# Side-chain substitutions in a minibinder against a glyceraldehyde 3-phosphate dehydrogenase domain

The starting design was a 74-residue minibinder that laid its third helix across the target, a glyceraldehyde 3-phosphate dehydrogenase NAD(P) binding domain-containing protein. All structures and binding effects described here were computed, and none was measured.

Target sequence: MVAQVGINGFGRIGRIVLRASLTNKNLKVVAINDPFIPLDYMVYMFKYDSVHGRFNGTVKAKNGKLIVNGNEIQVSTEREPSKIPWKQAGADYVVESTGGKLICCCFSFM

Starting binder sequence: DHINMILFSDRDFERAVRMGRRLAKRDPGKTKELIKEIDSIEKQYKKAKSPDMKMFLAAELVLRIIPIMKAINQ

Backbone model:
């Protein structure tokens, strides 16, 4: 059973989390929220803004979603935490990558 | 028993190690590989020179813990 994970924040930390997730067979990132980084910039920043070198896979935007190595990730730009659609996206856990504070939350039983 | 994880600060790695080792005590059958991974990542983390590599290693550890935590809590 594959854990479905959301990432809150797509700055440098969020991009590192997404990159680390790509070699993990036991989880899948299904949602990303960042109120300040629009989807097209997410594609650019993920492709080129990495300390570990240029991303060698595929990343693109399609139908409002981020597509990484063929896998669809829902994207939102909500400023209010309660409005972020984690449950709709199927996220069981959320990696909080903003403000230097991270909270991992389970939404499936709340 | 709920685990809250903090990613990408200087302190997130230590919290993730503690959480992973606590899970290993709780369910040794599901956590054998996790213990080996914690030891390996911890060794790399102590030798890492850049903040970005440390953050990447912390992310790897957290992301390995999440599926195990989900499996144990089901």
């Amino acid at each position: 059973m594959v854990a479905q994970v959301g990432i809150n924040g797509f700055g440098r930390i969020g991009r590192i989390v997404l990159r680390a997730s790509l070699t993990n067979k036991n989880l899948k990132v299904v949602a990303i929220n960042d109120p300040f980084i629009p989807l097209d910039y997410m594609v650019y920043m993920f492709k080129y803004d990495s300390v570990h070198g240029r991303f060698n896979g595929t990343v693109k935007a399609k139908n409002g979603k981020l597509i990484v190595n063929g896998n669809e990730i829902q994207v939102s730009t909500e400023r209010e935490p309660s409005k972020i659609p984690w449950k709709q996206a199927g996220a069981d856990y959320v990696v909080e990558s903003t403000g230097g504070k991270l909270i991992c939350c389970c939404f499936s039983f709340m | 028993d709920h685990i809250n994880m903090i990613l990408f600060s200087d302190r997130d790695f230590e919290r993730a190690v503690r959480m992973g080792r606590r899970l290993a005590k709780r369910d040794p059958g599901k956590t054998k590989e996790l213990i080996k991974e914690i030891d390996s990542i911890e060794k790399q983390y102590k030798k890492a020179k850049s903040p970005d590599m440390k953050m990447f290693l912390a992310a790897e550890l957290v992301l390995r813990i999440i599926p195990i935590m989900k499996a144990i809590n089901q």

The helix ran from a salt bridge between binder Asp52 and target Arg12 to another between binder Lys70 and target Asp92. Between them, the binder's Phe56, Leu63 and Ile66 covered a largely hydrophobic surface, while its N-terminal loop contributed Leu7 and Phe8.

## 1. R64K and I66K

Binder Arg64 grazed the target's Asn24, and Ile66 rested on its Val5 and Tyr93. There was reason to expect that R64K with I66K would make binding much weaker. No reliable pose emerged, plausibly because lysine at 66 would bury a charge against hydrophobic strands.

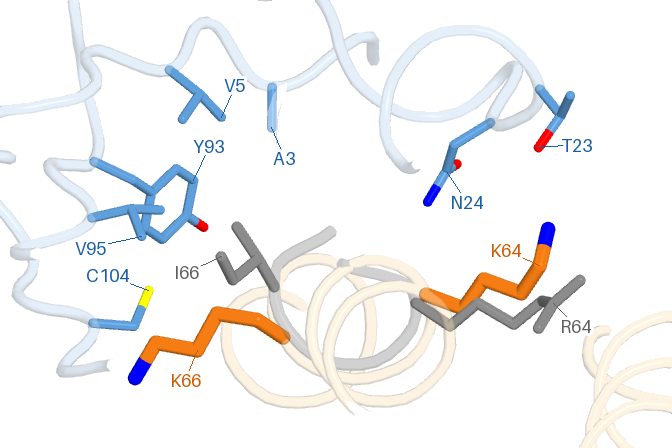
I66K and R64K near target Val5, Asn24 and Tyr93, with old side chains gray, new ones orange and target residues blue. Throughout, dashed lines are the polar contacts of just the one model drawn; the description keeps to bonds found in a majority of the models.

## 2. F56V and I66F

This mutant changed Phe56, which covered target Ile16, Ala20 and His52, along with Ile66. In summary, the pair was a large predicted setback. In a shifted pose, Phe66 additionally reached target Val95 and Cys104, but Val56 only brushed Ile16 and His52. Losing the ring at 56 may have outweighed the new packing.

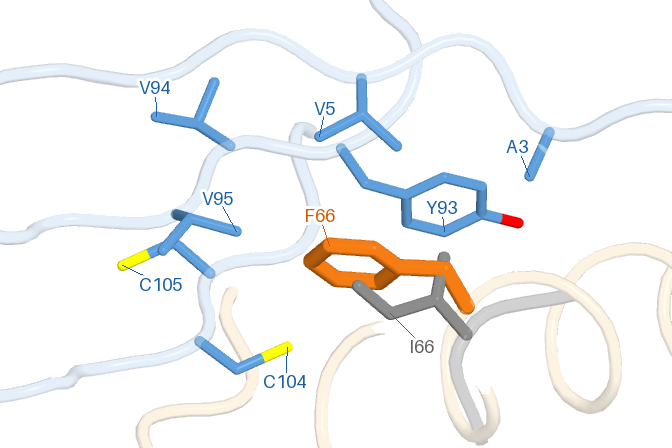
I66F near target Val5, Tyr93 and Val95.

## 3. F56M and E60I

F56M again replaced the ring, while E60I altered a residue at the edge of target Ala20. Relative to the best design so far, this mutant was predicted to bind worse. The pose moved, Met56 held only target Ile16, and Ile60 added nothing. A flexible chain apparently covered this patch less well than a ring.

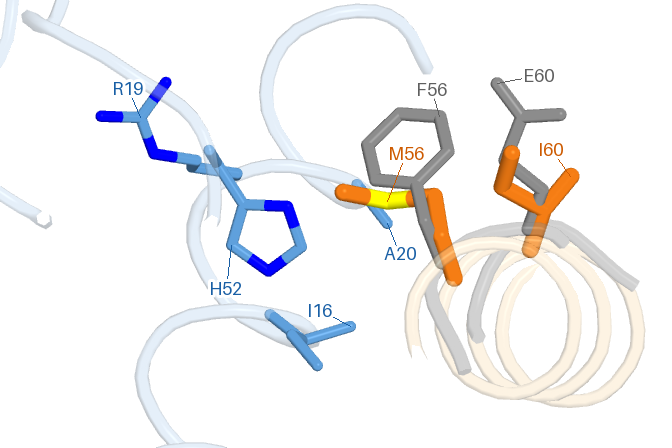
F56M and E60I near target Ile16, Ala20 and His52.

## 4. I6K and L63F

Binder Ile6 had no stable contact; Leu63 sat among target Val17, Ala20, Ser21 and Leu27. Judged against the best design so far, the mutations conferred no clear change in predicted binding and were dropped. Phe63 also reached target Val95, and Lys6 skimmed Ile103. However, the binder shifted and its Phe8 left target Ile13 and Val17, perhaps cancelling any gain.

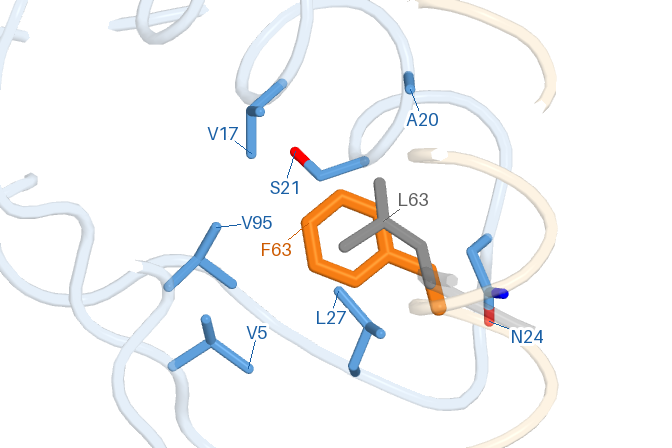
L63F near target Val17, Leu27 and Val95.

## 5. M5L and L63K

Binder Met5, in light contact with target Leu102 and Cys104, was mutated together with the pocket-filling Leu63. With these mutations, the binder appeared in the model to bind far less tightly. It could not be placed with confidence. Lysine in a hydrophobic pocket seemed a likelier cause than the conservative M5L.

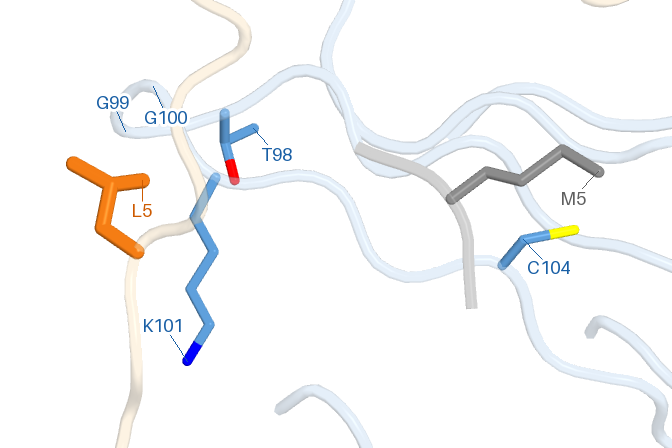
M5L near target Lys101 and Cys104, with the mutant laid onto the earlier design's pose.

## 6. D52Y and I66T

Binder Asp52 paired with target Arg12 and leaned on Val51, while Ile66 lay on the target's strands. There was reason to expect much weaker binding from D52Y with I66T. No dependable pose was found. Tyrosine cannot supply the salt bridge and threonine is smaller and more polar than isoleucine, so either could have been responsible.

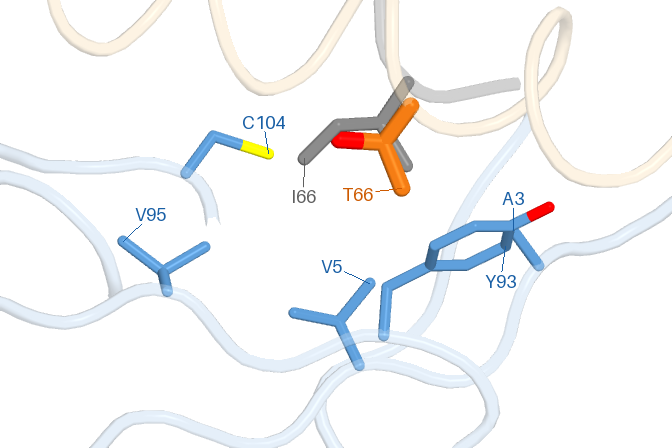
I66T near target Val5 and Tyr93.

## 7. D52N and L63W

This mutant altered the aspartate facing target Arg12 and the leucine beside target Leu27. In summary, it was a predicted setback. Asn52 retained a hydrogen bond to Arg12, without the charge pairing. Trp63 reached further, to target Val5, Ile7, Val29 and Val95, but the pose changed and binder Phe8 and Pro67 lost contacts. The lost charge or the added bulk may have offset the wider packing.

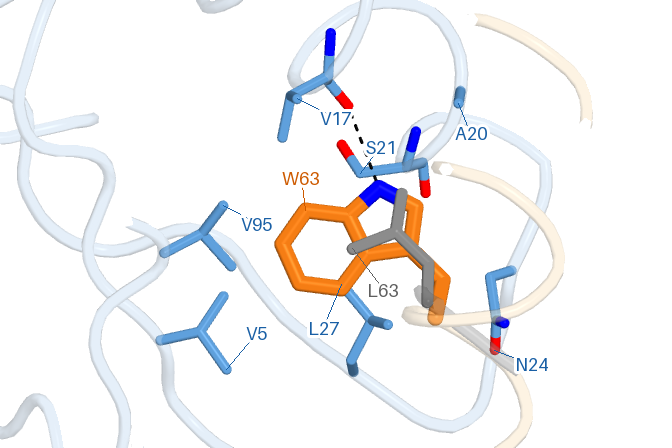
L63W near target Val5, Val17, Leu27 and Val95.

## 8. I66M and Q74R

I66M replaced the branched residue on target Val5 and Tyr93; Q74R changed the terminal glutamine, which grazed target Met1. Relative to the best design so far, the mutant was expected to bind worse. Met66 added target Cys104, while Arg74 found no lasting partner. The binder shifted, and its Phe8 and Leu63 both left target Val17, a possible source of the loss.

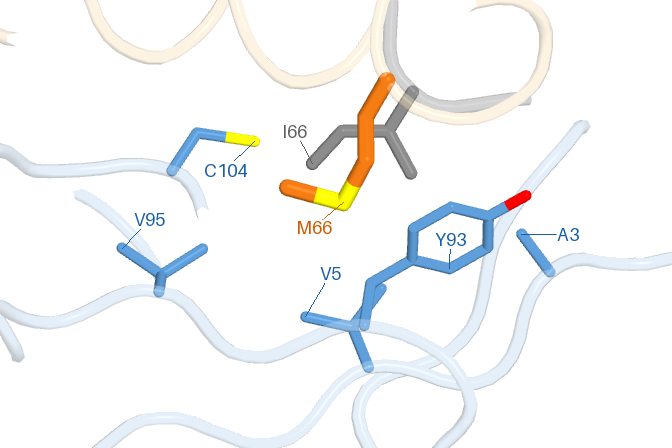
I66M near target Val5, Tyr93 and Cys104.

## 9. F8M and I66T

Binder Phe8, lying against target Ile13 and Val17, was mutated alongside Ile66. Judged against the best design so far, the pair conferred greatly diminished predicted binding. Met8 only skimmed target Leu102, and Thr66 kept Tyr93 but lost Val5. Thinner hydrophobic packing at both sites was a plausible explanation.

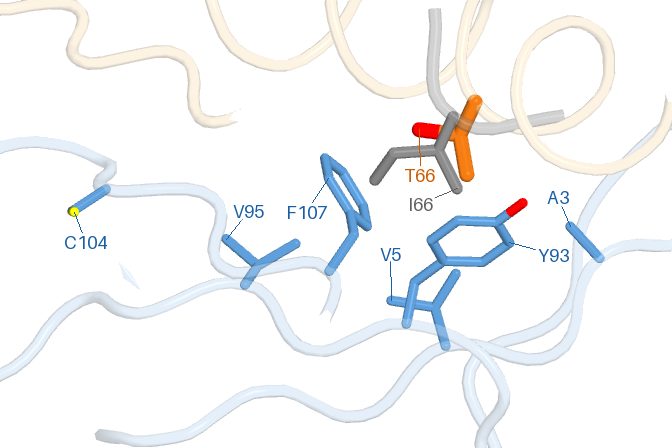
I66T near target Val5, Tyr93 and Val95.

## 10. M5L and P67T

Binder Met5 lay loosely by target Leu102 and Cys104, and Pro67 touched target Ala3, Asn26 and Leu27. With M5L and P67T, the binder appeared in the model to bind more tightly, and this mutant became the best design so far.

In the new pose, binder Leu5 and Leu7 formed backbone hydrogen bonds with target Cys104 and Leu102, as neighbouring strands do. Binder Val62 gained target Leu102, Phe8 left Ile13 and Val17, and Thr67 kept only Asn26. The same backbone pairing had appeared in mutants 2, 3, 7 and 8, so it was insufficient alone. Removing a proline may have relaxed the helix, although neither mutation was tested singly.

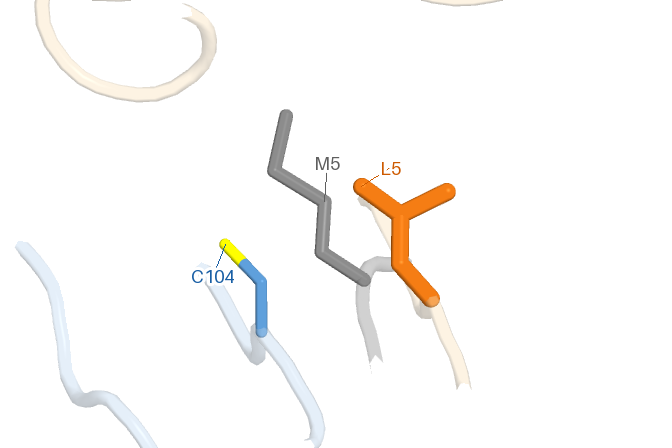
M5L beside target Cys104.

## 11. F8M and L34I

Binder Phe8 now rested on target Lys101, and Leu34, in the second helix, grazed target Asn26. There was reason to expect stronger binding from F8M with L34I, and both were carried forward. Met8 contacted target Lys101 and Leu102, Ile34 had no stable contact, and binder Thr67 gained target Leu27. Methionine may have suited the repositioned loop; in mutant 9 it had come with a different starting pose and with I66T.

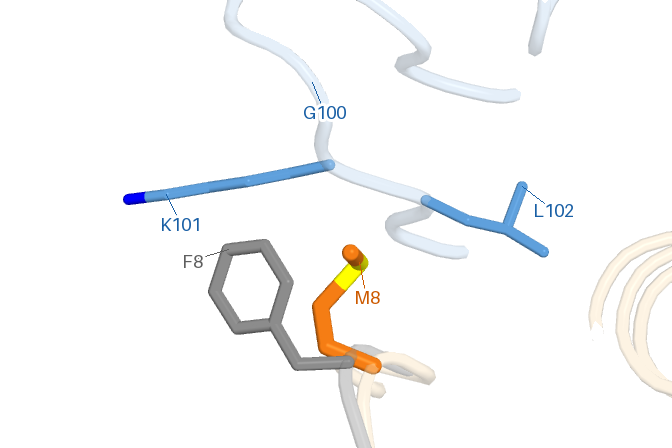
F8M near target Lys101 and Leu102.

## 12. T67G and K70R

Binder Thr67 touched target Asn26 and Leu27, while Lys70 lay against the target's N-terminus and Tyr93 and paired with Asp92. In summary, the change was predicted to be neutral, and it was not kept. Gly67 lost its contacts, and Arg70 gave up the salt bridge but hydrogen-bonded to the backbone of target Met1. That bond may have compensated, or the lost contacts mattered little.

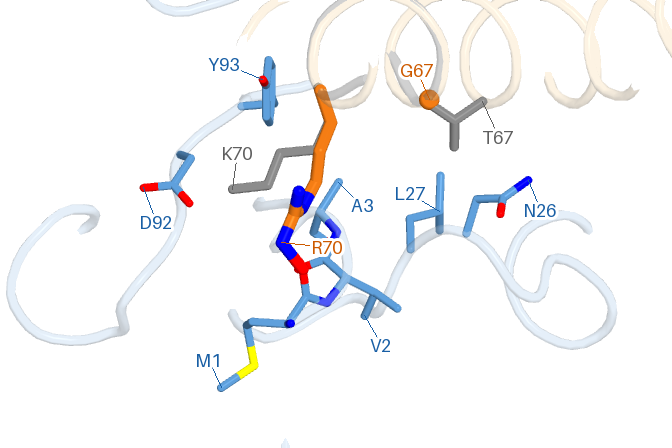
K70R and T67G near target Met1, Asn26 and Asp92.

## 13. V62F and L63F

Binder Val62 sat on target Leu102 and Cys104, and Leu63 on Ala20, Ser21 and Leu27. Relative to the best design so far, this mutant was predicted to bind far worse. Phe63 added target Val17, but Phe62 lost Leu102, as did binder Leu7 and Met8. Since L63F had been tolerated in mutant 4, the likelier problem was crowding from Phe62 or from the adjacent rings together.

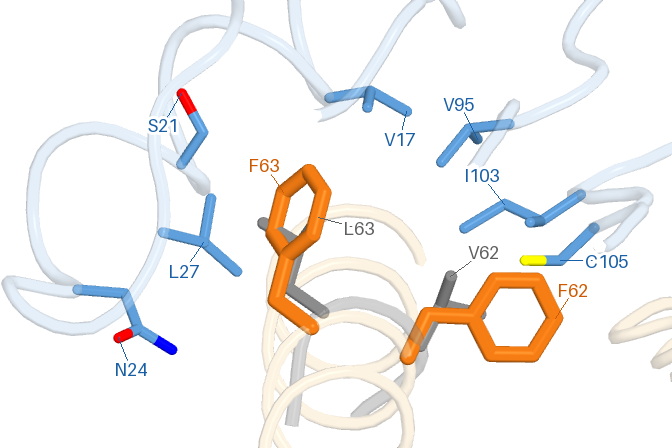
L63F and V62F near target Val17, Leu27 and Val95.

## 14. L5M and M69F

Binder Leu5 was backbone-bonded to target Cys104, and Met69 touched target Tyr93 and Cys106. Judged against the best design so far, the mutations conferred no clear change in predicted binding and were set aside. Met5 preserved the bond, suggesting that it did not require leucine. Phe69 kept only Tyr93, and binder Lys70 again lost its salt bridge without evident cost.

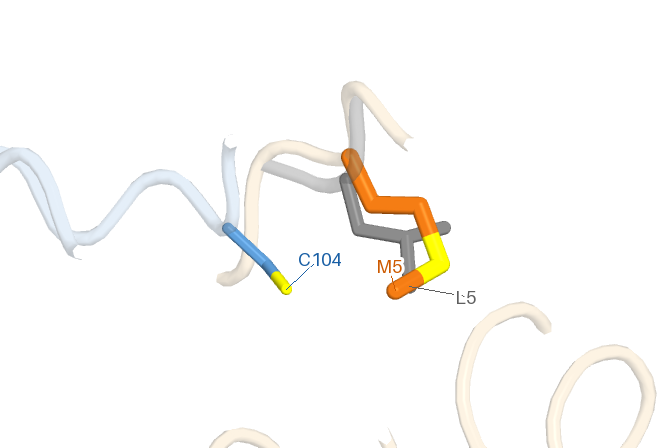
L5M beside target Cys104.

## 15. H2W and M53Q

Binder His2 lay on target Cys106, while Met53 only brushed target His52. With H2W and M53Q, the binder appeared in the model to bind about as tightly, and neither was retained. Trp2 extended to target Phe107, and Gln53 made no stable contact. Both positions were probably too peripheral to matter much.

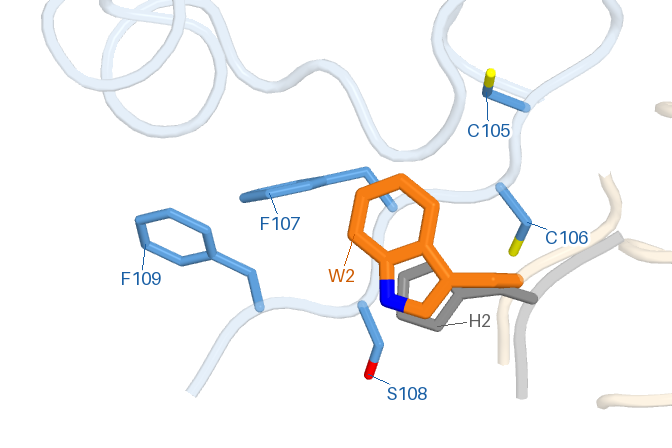
H2W near target Cys106 and Phe107.

## 16. F56Y and T67P

Binder Phe56 covered target Ile16, Arg19, Ala20 and His52, and Thr67 met Asn26 and Leu27. There was reason to expect weaker binding from F56Y with T67P. Both new residues kept the same partners, so the contacts explained little, although binder Val62 lost target Leu102. The restored proline may have strained the helix, or the tyrosine hydroxyl may have been poorly accommodated.

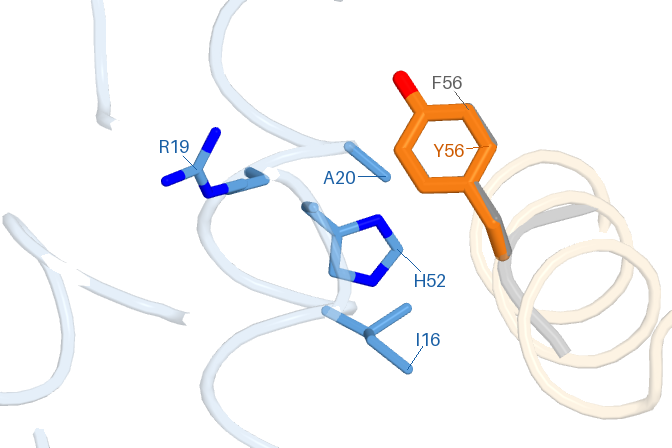
F56Y near target Ile16, Arg19, Ala20 and His52.

## 17. D1H and H2L

Binder Asp1 grazed target Cys106, on which His2 rested. In summary, D1H with H2L was a neutral change in the predictions and was not adopted. His1 skimmed target Cys106 and Ser108, and Leu2 moved to Phe107, consistent with a permissive terminus.

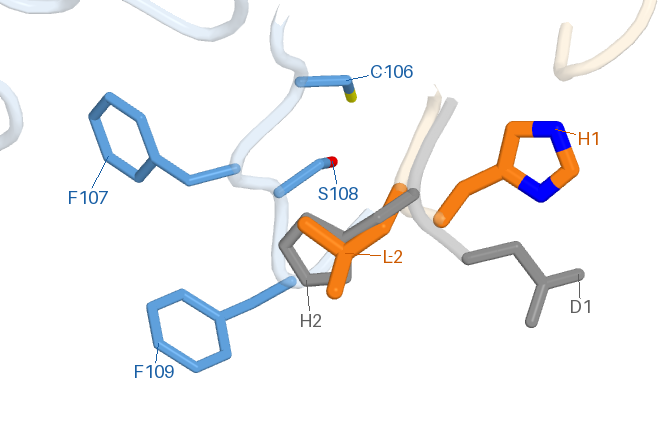
H2L and D1H near target Cys106, Phe107 and Ser108.

## The best design and the target's preferences

Mutant 11 was the best design overall. It carried M5L, F8M, L34I and P67T, had a confidently modelled interface, and was predicted to bind far better than the starting design.

Final binder sequence: DHINLILMSDRDFERAVRMGRRLAKRDPGKTKEIIKEIDSIEKQYKKAKSPDMKMFLAAELVLRIITIMKAINQ

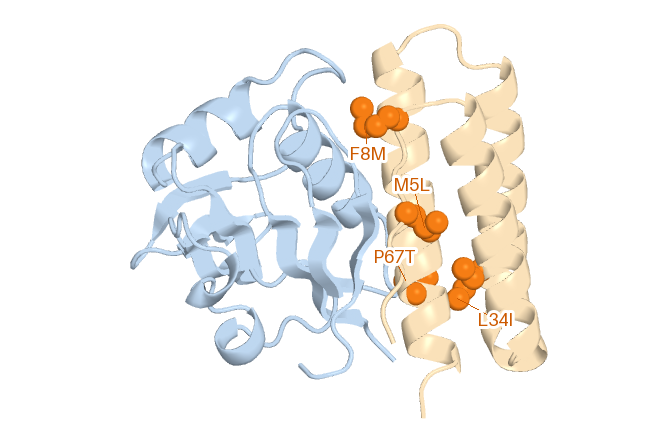
The final complex, with the target pale blue, the binder pale orange and side chains that differ from the start as orange spheres.

Because mutations came in pairs, preferences at single positions remained inferences. The predictions favored a hydrophobic binder helix with phenylalanine at 56 over target Ile16 and Ala20, a compact valine at 62 against Leu102, leucine at 63 beside Leu27, and isoleucine at 66 on Val5 and Tyr93. They also favored aspartate at 52 opposite target Arg12, threonine rather than proline at 67, and a loop pairing its backbone with target Leu102 and Cys104, with methionine at 8 in that pose. Binder positions 1, 2, 53, 69 and 70 tolerated the changes tried. The predictions argued against lysine at 63 or 66, threonine at 66, a smaller side chain at 56, and adjacent rings at 62 and 63.